# Editing a nanobody against archaeal thioredoxin

Target, an archaeal thioredoxin (possibly one domain of the protein): MVEDEELEMIRARKLNALMEGKNKGDVRMAGTVEIITDATFESFIKKDKLVVIDCWAPWCGPCRALAPKIEELSNEMADKISFGKLNTDENEGVPMRFNISAIPTLLIFKNGNFVDRIVGSGTKEFMKSKFEKHL

Starting nanobody, numbered sequentially along the chain: QVQLQESGGGLEQPGGSLRLSCATSGVTSPIFLMGWYRQAPGKQRELVATFFRSGSTNYADFVEGRFTISRDNAKNTVYLQMNGLRPEDTAVYYCHAVTEDRPRGLHLFYWGQGTQVTVSS

Computed backbone of the complex, before any changes:
């Protein structure tokens, strides 16, 4: 139990470092989920009619389990929705503004305005239907 | 109702030391981590140190070995020993805890009210 949590944290740190390196050096990288910070947040939520931001942390196992589902949705809905992810350990402004008290949490913005959230993980179909409600 | 109560803040000289404490009450779910954040006037809150349930620790780069996070044997009180204090360490220091809700697949965040640390310039 304790060993499992530490291993998950180590894996999360390694994955996060790899993903950040790829985003910095290669715009043709797989996935349409962009890394968002407090500094880039405002411009990102205005990028598209509908924007979804995955709030996560490297030590959060359920957040890592959600990530592949978000990746799949970002590919399937790339023509309608922009997806980003924000590391809550490194960015405190956005979580504070939106009163994020649990992770994983998805924030949903329409035309730059906060319109909905999903707290916790769910099925890909559930999340897709929540997003489509706002299209 | 989970409550976090900080103590130990105050006024100190550069190079001095303070020891912050954070006691928890009302905890009904396992605590996954406890930690300290700080917020200087006009700035965003930033991570200082984390103590994981496993005993592992993590520190922000600006700590530079000056602060030590620890937990007593009661497991529901965390400390931050602050040595080599500098004027830029002046901030409100917040205790933070994360509990684990395995049935819902969530990690829940809790914050204390904060304790002021002031280091004279």
């Amino acid at each position: 139990m304790v060993e499992d949590e530490e291993l998950e944290m180590i894996r999360a740190r390694k994955l996060n470092a790899l993903m950040e390196g790829k985003n910095k050096g290669d715009v043709r990288m797989a996935g349409t989920v962009e890394i968002i910070t407090d500094a880039t947040f405002e411009s990102f939520i205005k990028k598209d009619k509908l924007v979804v931001i995955d709030c996560w942390a490297p030590w959060c196992g359920p957040c890592r389990a959600l990530a592949p589902k978000i990746e799949e949705l970002s590919n399937e809905m790339a023509d309608k929705i922009s997806f980003g992810k924000l590391n809550t350990d490194e960015n405190e402004g956005v979580p504070m503004r939106f009163n994020i008290s649990a992770i994983p949490t998805l924030l949903i913005f329409k035309n730059g305005n906060f319109v909905d959230r999903i707290v916790g993980s769910g099925t890909k179909e559930f999340m897709k239907s929540k997003f489509e409600k706002h299209l | 109702q989970v409550q976090l109560q900080e103590s130990g803040g105050g006024l100190e000289q550069p190079g001095g030391s303070l020891r912050l404490s954070c006691a928890t009450s009302g905890v009904t779910s396992p605590i996954f981590l406890m930690g300290w954040y700080r917020q200087a006037p006009g700035k965003q809150r930033e991570l200082v140190a984390t103590f994981f349930r496993s005993g592992s620790t993590n520190y922000a780069d600006f700590v530079e070995g000056r602060f030590t996070i620890s937990r007593d044997n009661a497991k529901n009180t965390v400390y931050l020993q602050m040595n080599g204090l500098r004027p830029e360490d002046t901030a409100v220091y917040y205790c933070h805890a994360v509990t684990e809700d395995r049935p819902r697949g969530l990690h829940l965040f809790y914050w204390g009210q904060g304790t002021q640390v002031t280091v004279s310039s």

All structures and binding outcomes here are computed predictions, not measurements.

1. Q: Binder His107, in CDR3, lies against target Trp59 and Pro62 and shares a backbone hydrogen bond with target Ile103. Is p.His107Glu predicted to be a gain, a loss or neutral for binding? A: A large loss, so the starting design remains the parent. The edited binder cannot be placed reliably on the target. Glutamate could in principle make the same backbone bond, so the likely trouble is trading a ring for a negative charge on a nonpolar patch.

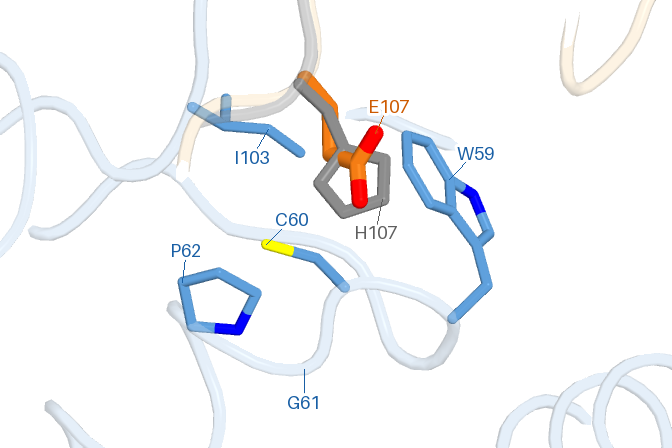
Binder edit p.His107Glu, with the old side chain in gray, the new one in orange, and target Trp59, Cys60, Gly61, Pro62 and Ile103 in blue. Dashes in these pictures mark polar contacts in a single prediction; the description keeps to bonds found in a majority of the models.

2. Q: Binder Phe32, in CDR1, touches target Glu5 and Trp59. Is the p.Phe32Tyr design expected to keep, gain or lose binding? A: It is likely to lose binding, and the parent stays. No dependable binding geometry emerges, so contacts cannot explain the loss. The added hydroxyl may lack room or a hydrogen-bond partner.

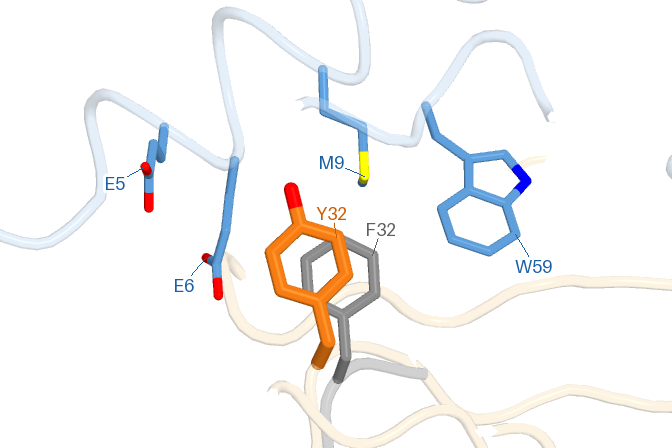
Binder edit p.Phe32Tyr with target Glu5, Glu6, Met9 and Trp59.

3. Q: Binder Leu33, in CDR1, rests on target Trp59. Going by the prediction, would I regret ordering p.Leu33Ile? A: Not really; modelled binding is about the same, and the edit is not kept. Isoleucine still meets Trp59, while binder Phe32, Ser54 and His107 pick up packing against target Met9, Glu6 and Cys60, respectively. Either aliphatic side chain seems to serve, and the extra contacts bring no evident benefit.

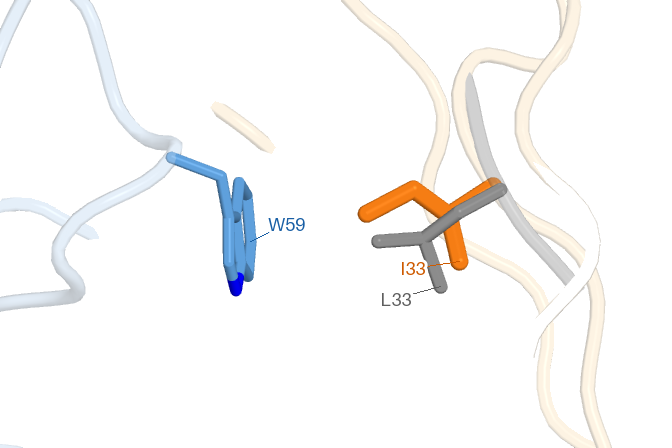
Binder edit p.Leu33Ile with target Trp59.

4. Q: Binder Ser54, in CDR2, touches target Val2. How is predicted binding affected by p.Ser54Asp? A: Hardly at all, and the parent stays. Aspartate makes no lasting contact with the target. The contact with Val2, near the end of the target chain, is probably worth little.

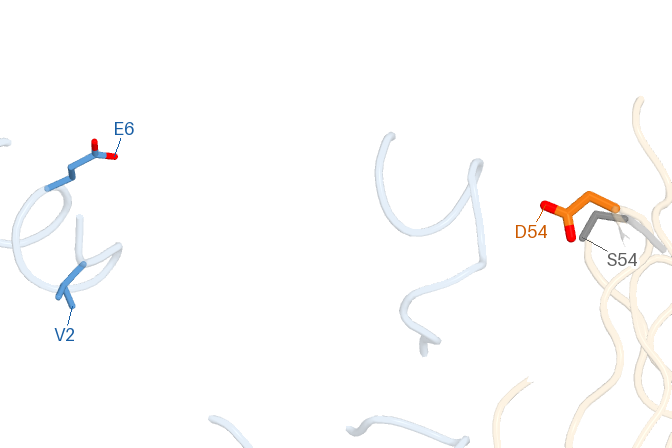
Binder edit p.Ser54Asp with target Val2 and Glu6.

5. Q: In the binder's CDR3, Leu106 lies against target Val119 and Gly120, and Leu108 against target Ala102. Is p.Leu106Ala/p.Leu108Ile predicted to give a stronger binder? A: Yes, and this design becomes the parent. Binder Ala106 only grazes target Pro62, Ile103, Pro104, Val119 and Gly120, while binder Ile108 keeps the Ala102 contact. Binder Phe32 gains target Val2 and Glu6, binder Leu33 shifts from target Trp59 to Met9, and binder Val98 leaves Trp59. Less bulk at 106 or beta-branching at 108 may help the loop settle, but neither edit is tested alone.

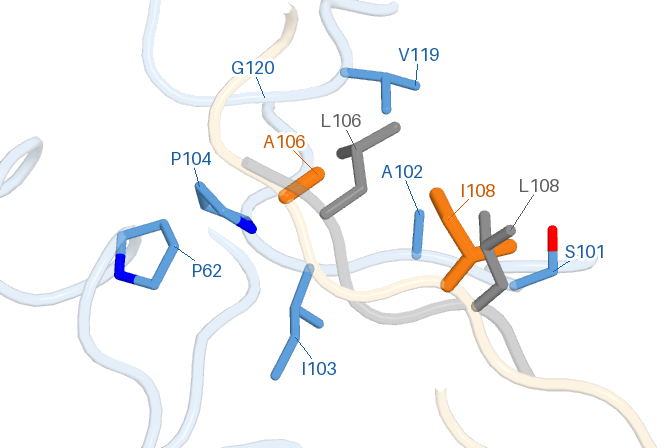
Binder edits p.Leu106Ala/p.Leu108Ile with target Pro62, Ser101, Ala102, Ile103, Pro104, Val119 and Gly120.

6. Q: Binder Phe32 now touches target Val2, Glu5, Glu6 and Trp59. How would you label the predicted effect of p.Phe32His on binding: gain, loss or neutral? A: Loss, so phenylalanine stays. Histidine finds no stable contact. Binder Val98 regains target Trp59, but binder Leu33, Leu47 and Phe52 lose target Met9, Arg13 and Ile10, respectively. Taken with the tyrosine result, this suggests that the site prefers a ring without polar groups.

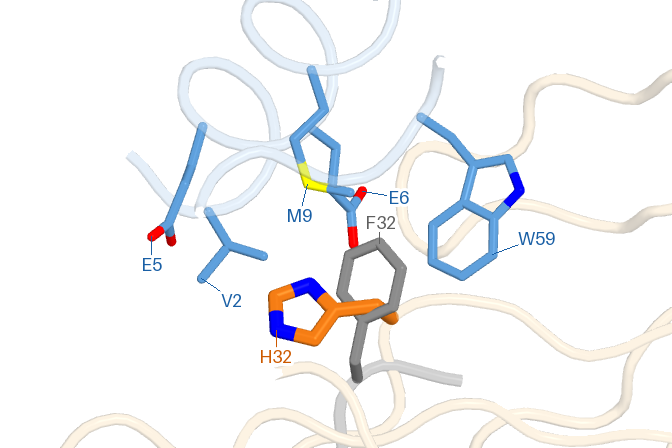
Binder edit p.Phe32His with target Val2, Glu5, Glu6, Met9 and Trp59.

7. Q: Binder Phe52, in CDR2, covers Glu6, Met9 and Ile10 along the target's N-terminal helix. Should we expect p.Phe52Pro to keep, gain or lose binding? A: It is likely to lose binding, and the parent stays. Proline has no steady hold on the target. Binder Phe32 also loses target Val2 and Glu5, and binder Leu33 loses target Met9, although binder Val98 returns to target Trp59. In this parent, the large ring probably helps hold the helix against the binder.

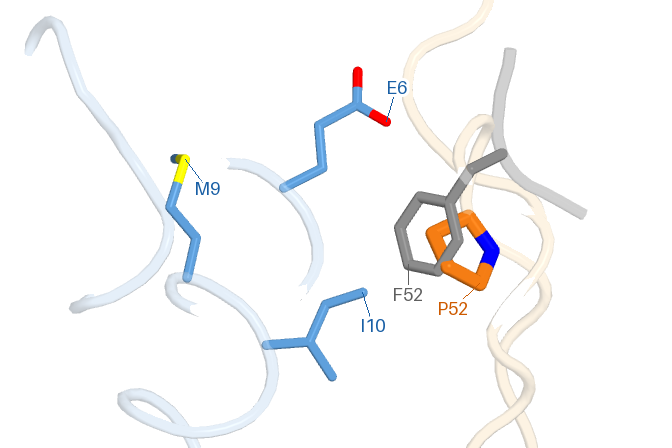
Binder edit p.Phe52Pro with target Glu6, Met9 and Ile10.

8. Q: Binder Val98, in CDR3, has no persistent target contact in the parent. Is p.Val98Ala an edit I would regret, as far as predicted binding goes? A: No, computed binding improves, and this design becomes the parent. Binder Ala98 and Leu33 both meet target Trp59, and binder framework residue Tyr37 touches and hydrogen-bonds to target Asp89. Binder Phe32 gives up target Val2, Glu5 and Glu6. The smaller side chain plausibly lets Trp59 sit closer, bringing the framework within reach of Asp89.

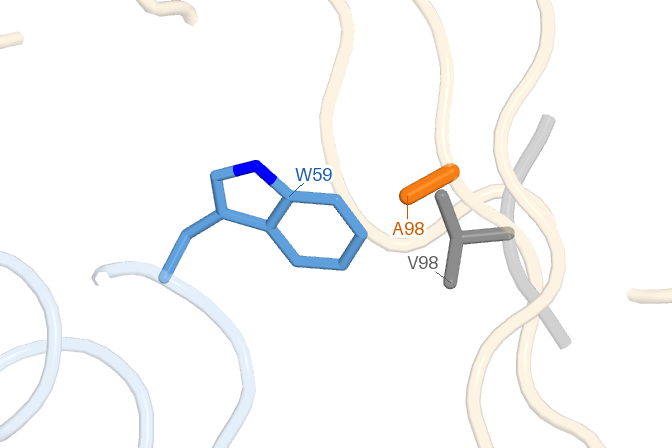
Binder edit p.Val98Ala with target Trp59.

9. Q: With Ala98 in place, binder Phe52 touches only target Ile10. How does p.Phe52Pro affect predicted binding in this parent? A: Positively, and the edit is carried forward. Proline again makes no lasting contact. Binder Gln44 gains a hydrogen bond to target Asn91, while binder Arg104 loses its backbone bond to target Ser121. This parent differs from that of design 7 only at position 98, so the effect of proline depends on that residue. With the ring already doing less, its removal may cost little and let the framework lean toward the target.

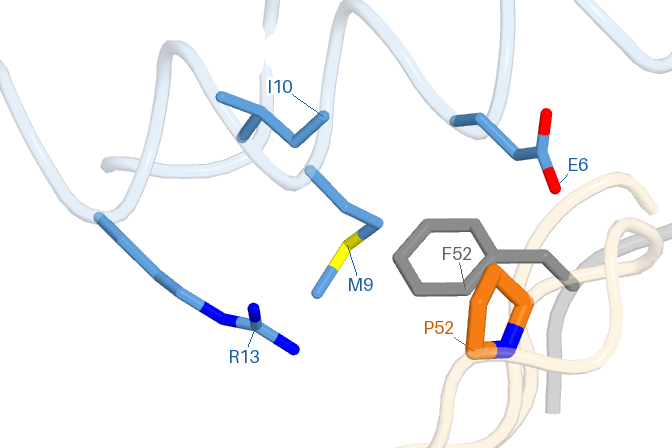
Binder edit p.Phe52Pro with target Glu6, Met9, Ile10 and Arg13.

10. Q: Binder Asn58, in CDR2, brushes target Arg13, and binder Ala98 sits against target Trp59. Is p.Asn58Ser/p.Ala98Trp a gain, a loss or neutral for modelled binding? A: A large loss, and neither edit is kept. Binder Ser58 has no stable contact, while Trp98 still meets target Trp59. Binder Phe32 loses Trp59 and binder Ile108 loses target Ser101 and Ala102, though binder Arg104 recovers its backbone bond to target Ser121. Crowding by tryptophan would fit the advantage of alanine over valine, but the edit at 58 may contribute.

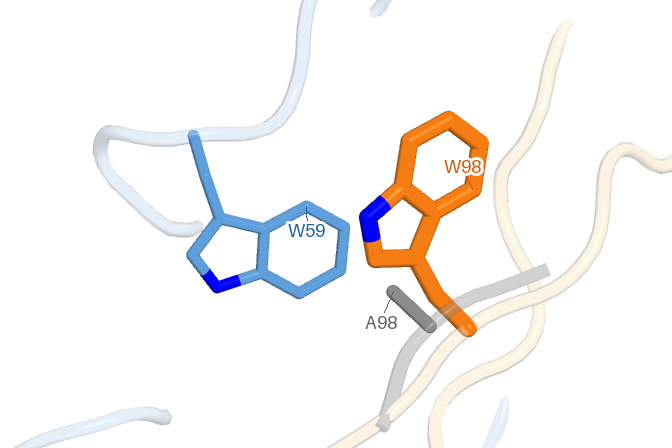
Binder edit p.Ala98Trp with target Trp59.

11. Q: Binder Asp101, in CDR3, only skims target Ala102. Could you tell me whether p.Asp101Asn is expected to keep, gain or lose binding? A: It is likely to lose binding, so aspartate stays. Asparagine makes no persistent target contact, and the contacts do not explain the result. One possibility is that the negative charge helps shape CDR3, which carries arginines nearby.

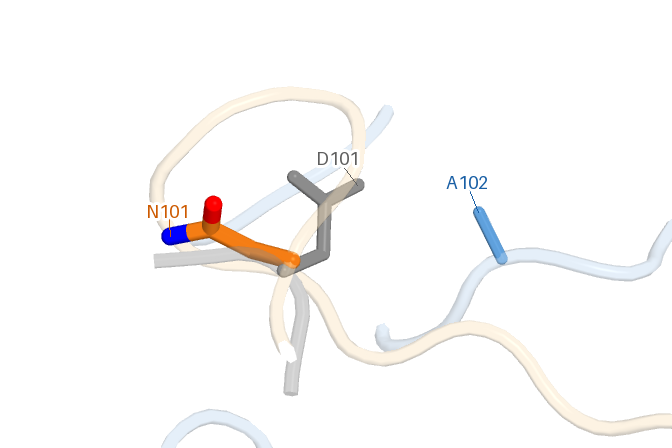
Binder edit p.Asp101Asn with target Ala102.

12. Q: Binder Gly105, in CDR3, forms a backbone-to-backbone hydrogen bond with target Ser121. Would the binding prediction make me regret p.Gly105Arg? A: Not really; expected binding is essentially unchanged, and the parent stays. Arginine keeps the bond and also lies against Ser121, while binder Arg45 gains packing with target Glu92. The position probably contributes through its main chain, with space for a side chain that adds little.

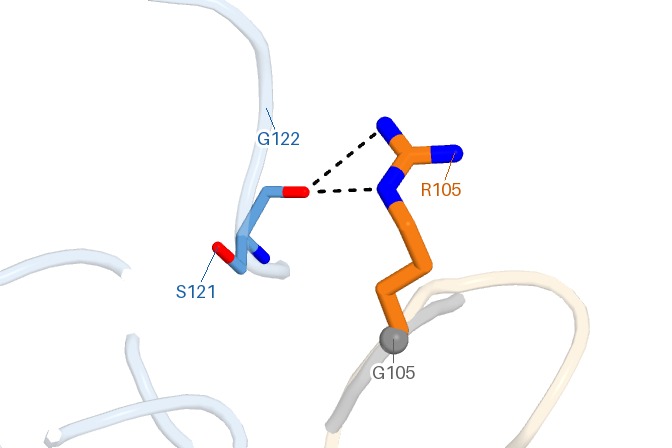
Binder edit p.Gly105Arg with target Ser121 and Gly122.

13. Q: Binder Leu33 now touches both Met9 and Trp59 of the target. Is the p.Leu33Ile design predicted to bind more strongly? A: No, it is expected to bind about as well, and leucine stays. Isoleucine loses Met9 and only grazes Trp59. As in design 3, the exact shape of this aliphatic side chain seems to matter little.

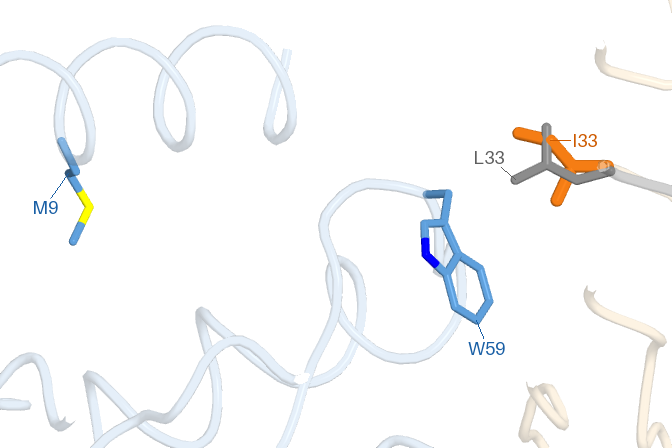
Binder edit p.Leu33Ile with target Met9 and Trp59.

14. Q: Binder Phe109, in CDR3, nestles among target Trp59, Thr88, Ile100, Ser101 and Ile103, with a backbone hydrogen bond to Ser101. Which label fits the predicted binding of p.Phe109Leu: gain, loss or neutral? A: Loss, and the parent stays. Leucine keeps the bond and still touches Trp59, Ser101 and Ile103, but no longer reaches Thr88 or Ile100. Binder Ile108 also loses target Ser101 and Ala102. New contacts from binder Arg45 to target Glu92 and from binder Arg104 to target Ser121 do not compensate. The aromatic ring probably fills this pocket more completely.

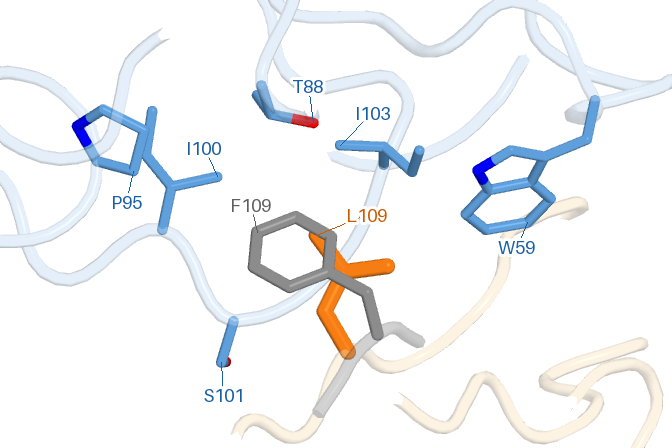
Binder edit p.Phe109Leu with target Trp59, Thr88, Pro95, Ile100, Ser101 and Ile103.

15. Q: Binder Gly105 meets target Ser121 through its backbone hydrogen bond. How is computed binding affected by p.Gly105Val? A: It isn't, really, and glycine stays. Valine preserves the bond and adds packing against Ser121. That side chains as different as valine and arginine are tolerated supports a mainly backbone role.

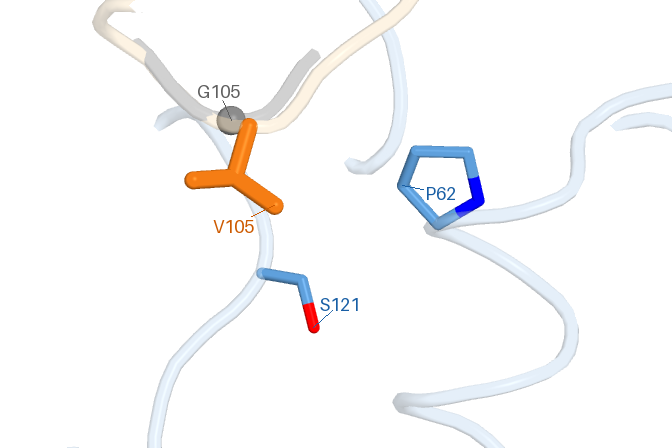
Binder edit p.Gly105Val, with the old binder laid onto the new pose, beside target Pro62 and Ser121.

The best design overall is design 9, which carries p.Phe52Pro/p.Val98Ala/p.Leu106Ala/p.Leu108Ile. It is predicted to bind far better than the starting nanobody, and its interface is modelled with confidence.

Final sequence: QVQLQESGGGLEQPGGSLRLSCATSGVTSPIFLMGWYRQAPGKQRELVATFPRSGSTNYADFVEGRFTISRDNAKNTVYLQMNGLRPEDTAVYYCHAATEDRPRGAHIFYWGQGTQVTVSS

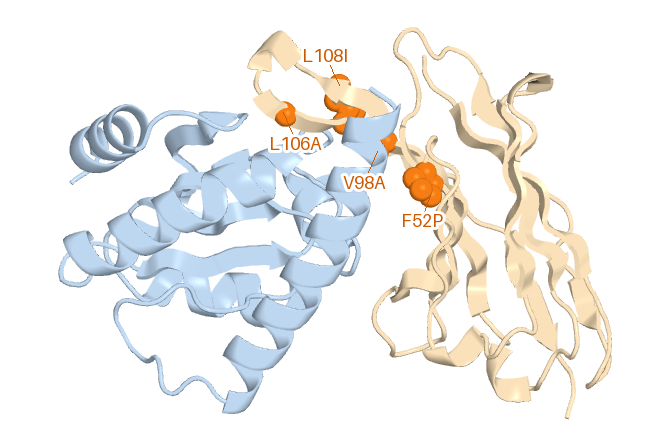
The whole final complex, with the target in pale blue, the binder in pale orange and the side chains that differ from the start as orange spheres.

The predictions favor a binder that surrounds target Trp59, here with Phe32, Leu33, His96, Ala98, His107 and Phe109. The binder's CDR3 also pairs its backbone with target loops, joining Gly105, His107 and Phe109 to target Ser121, Ile103 and Ser101, respectively. Polar contacts complete the final interface. Binder Arg53 and Ser54 meet target Glu5 and Glu6, while the unedited framework residues Tyr37, Gln44 and Arg45 meet target Asp89, Asn91 and Glu92.

On the binder, the predictions favor phenylalanine at 32 and 109, histidine at 107, a small alanine at 98, aspartate at 101, and Ala106 with Ile108 as a pair. Proline at 52 helps with Ala98 but hurts with Val98. Positions 33, 54 and 105 tolerate the edits tried without benefiting. The predictions argue against more polar rings at 32, an acid at 107, a smaller aliphatic residue at 109, a neutral amide at 101 and, probably, bulk at 98.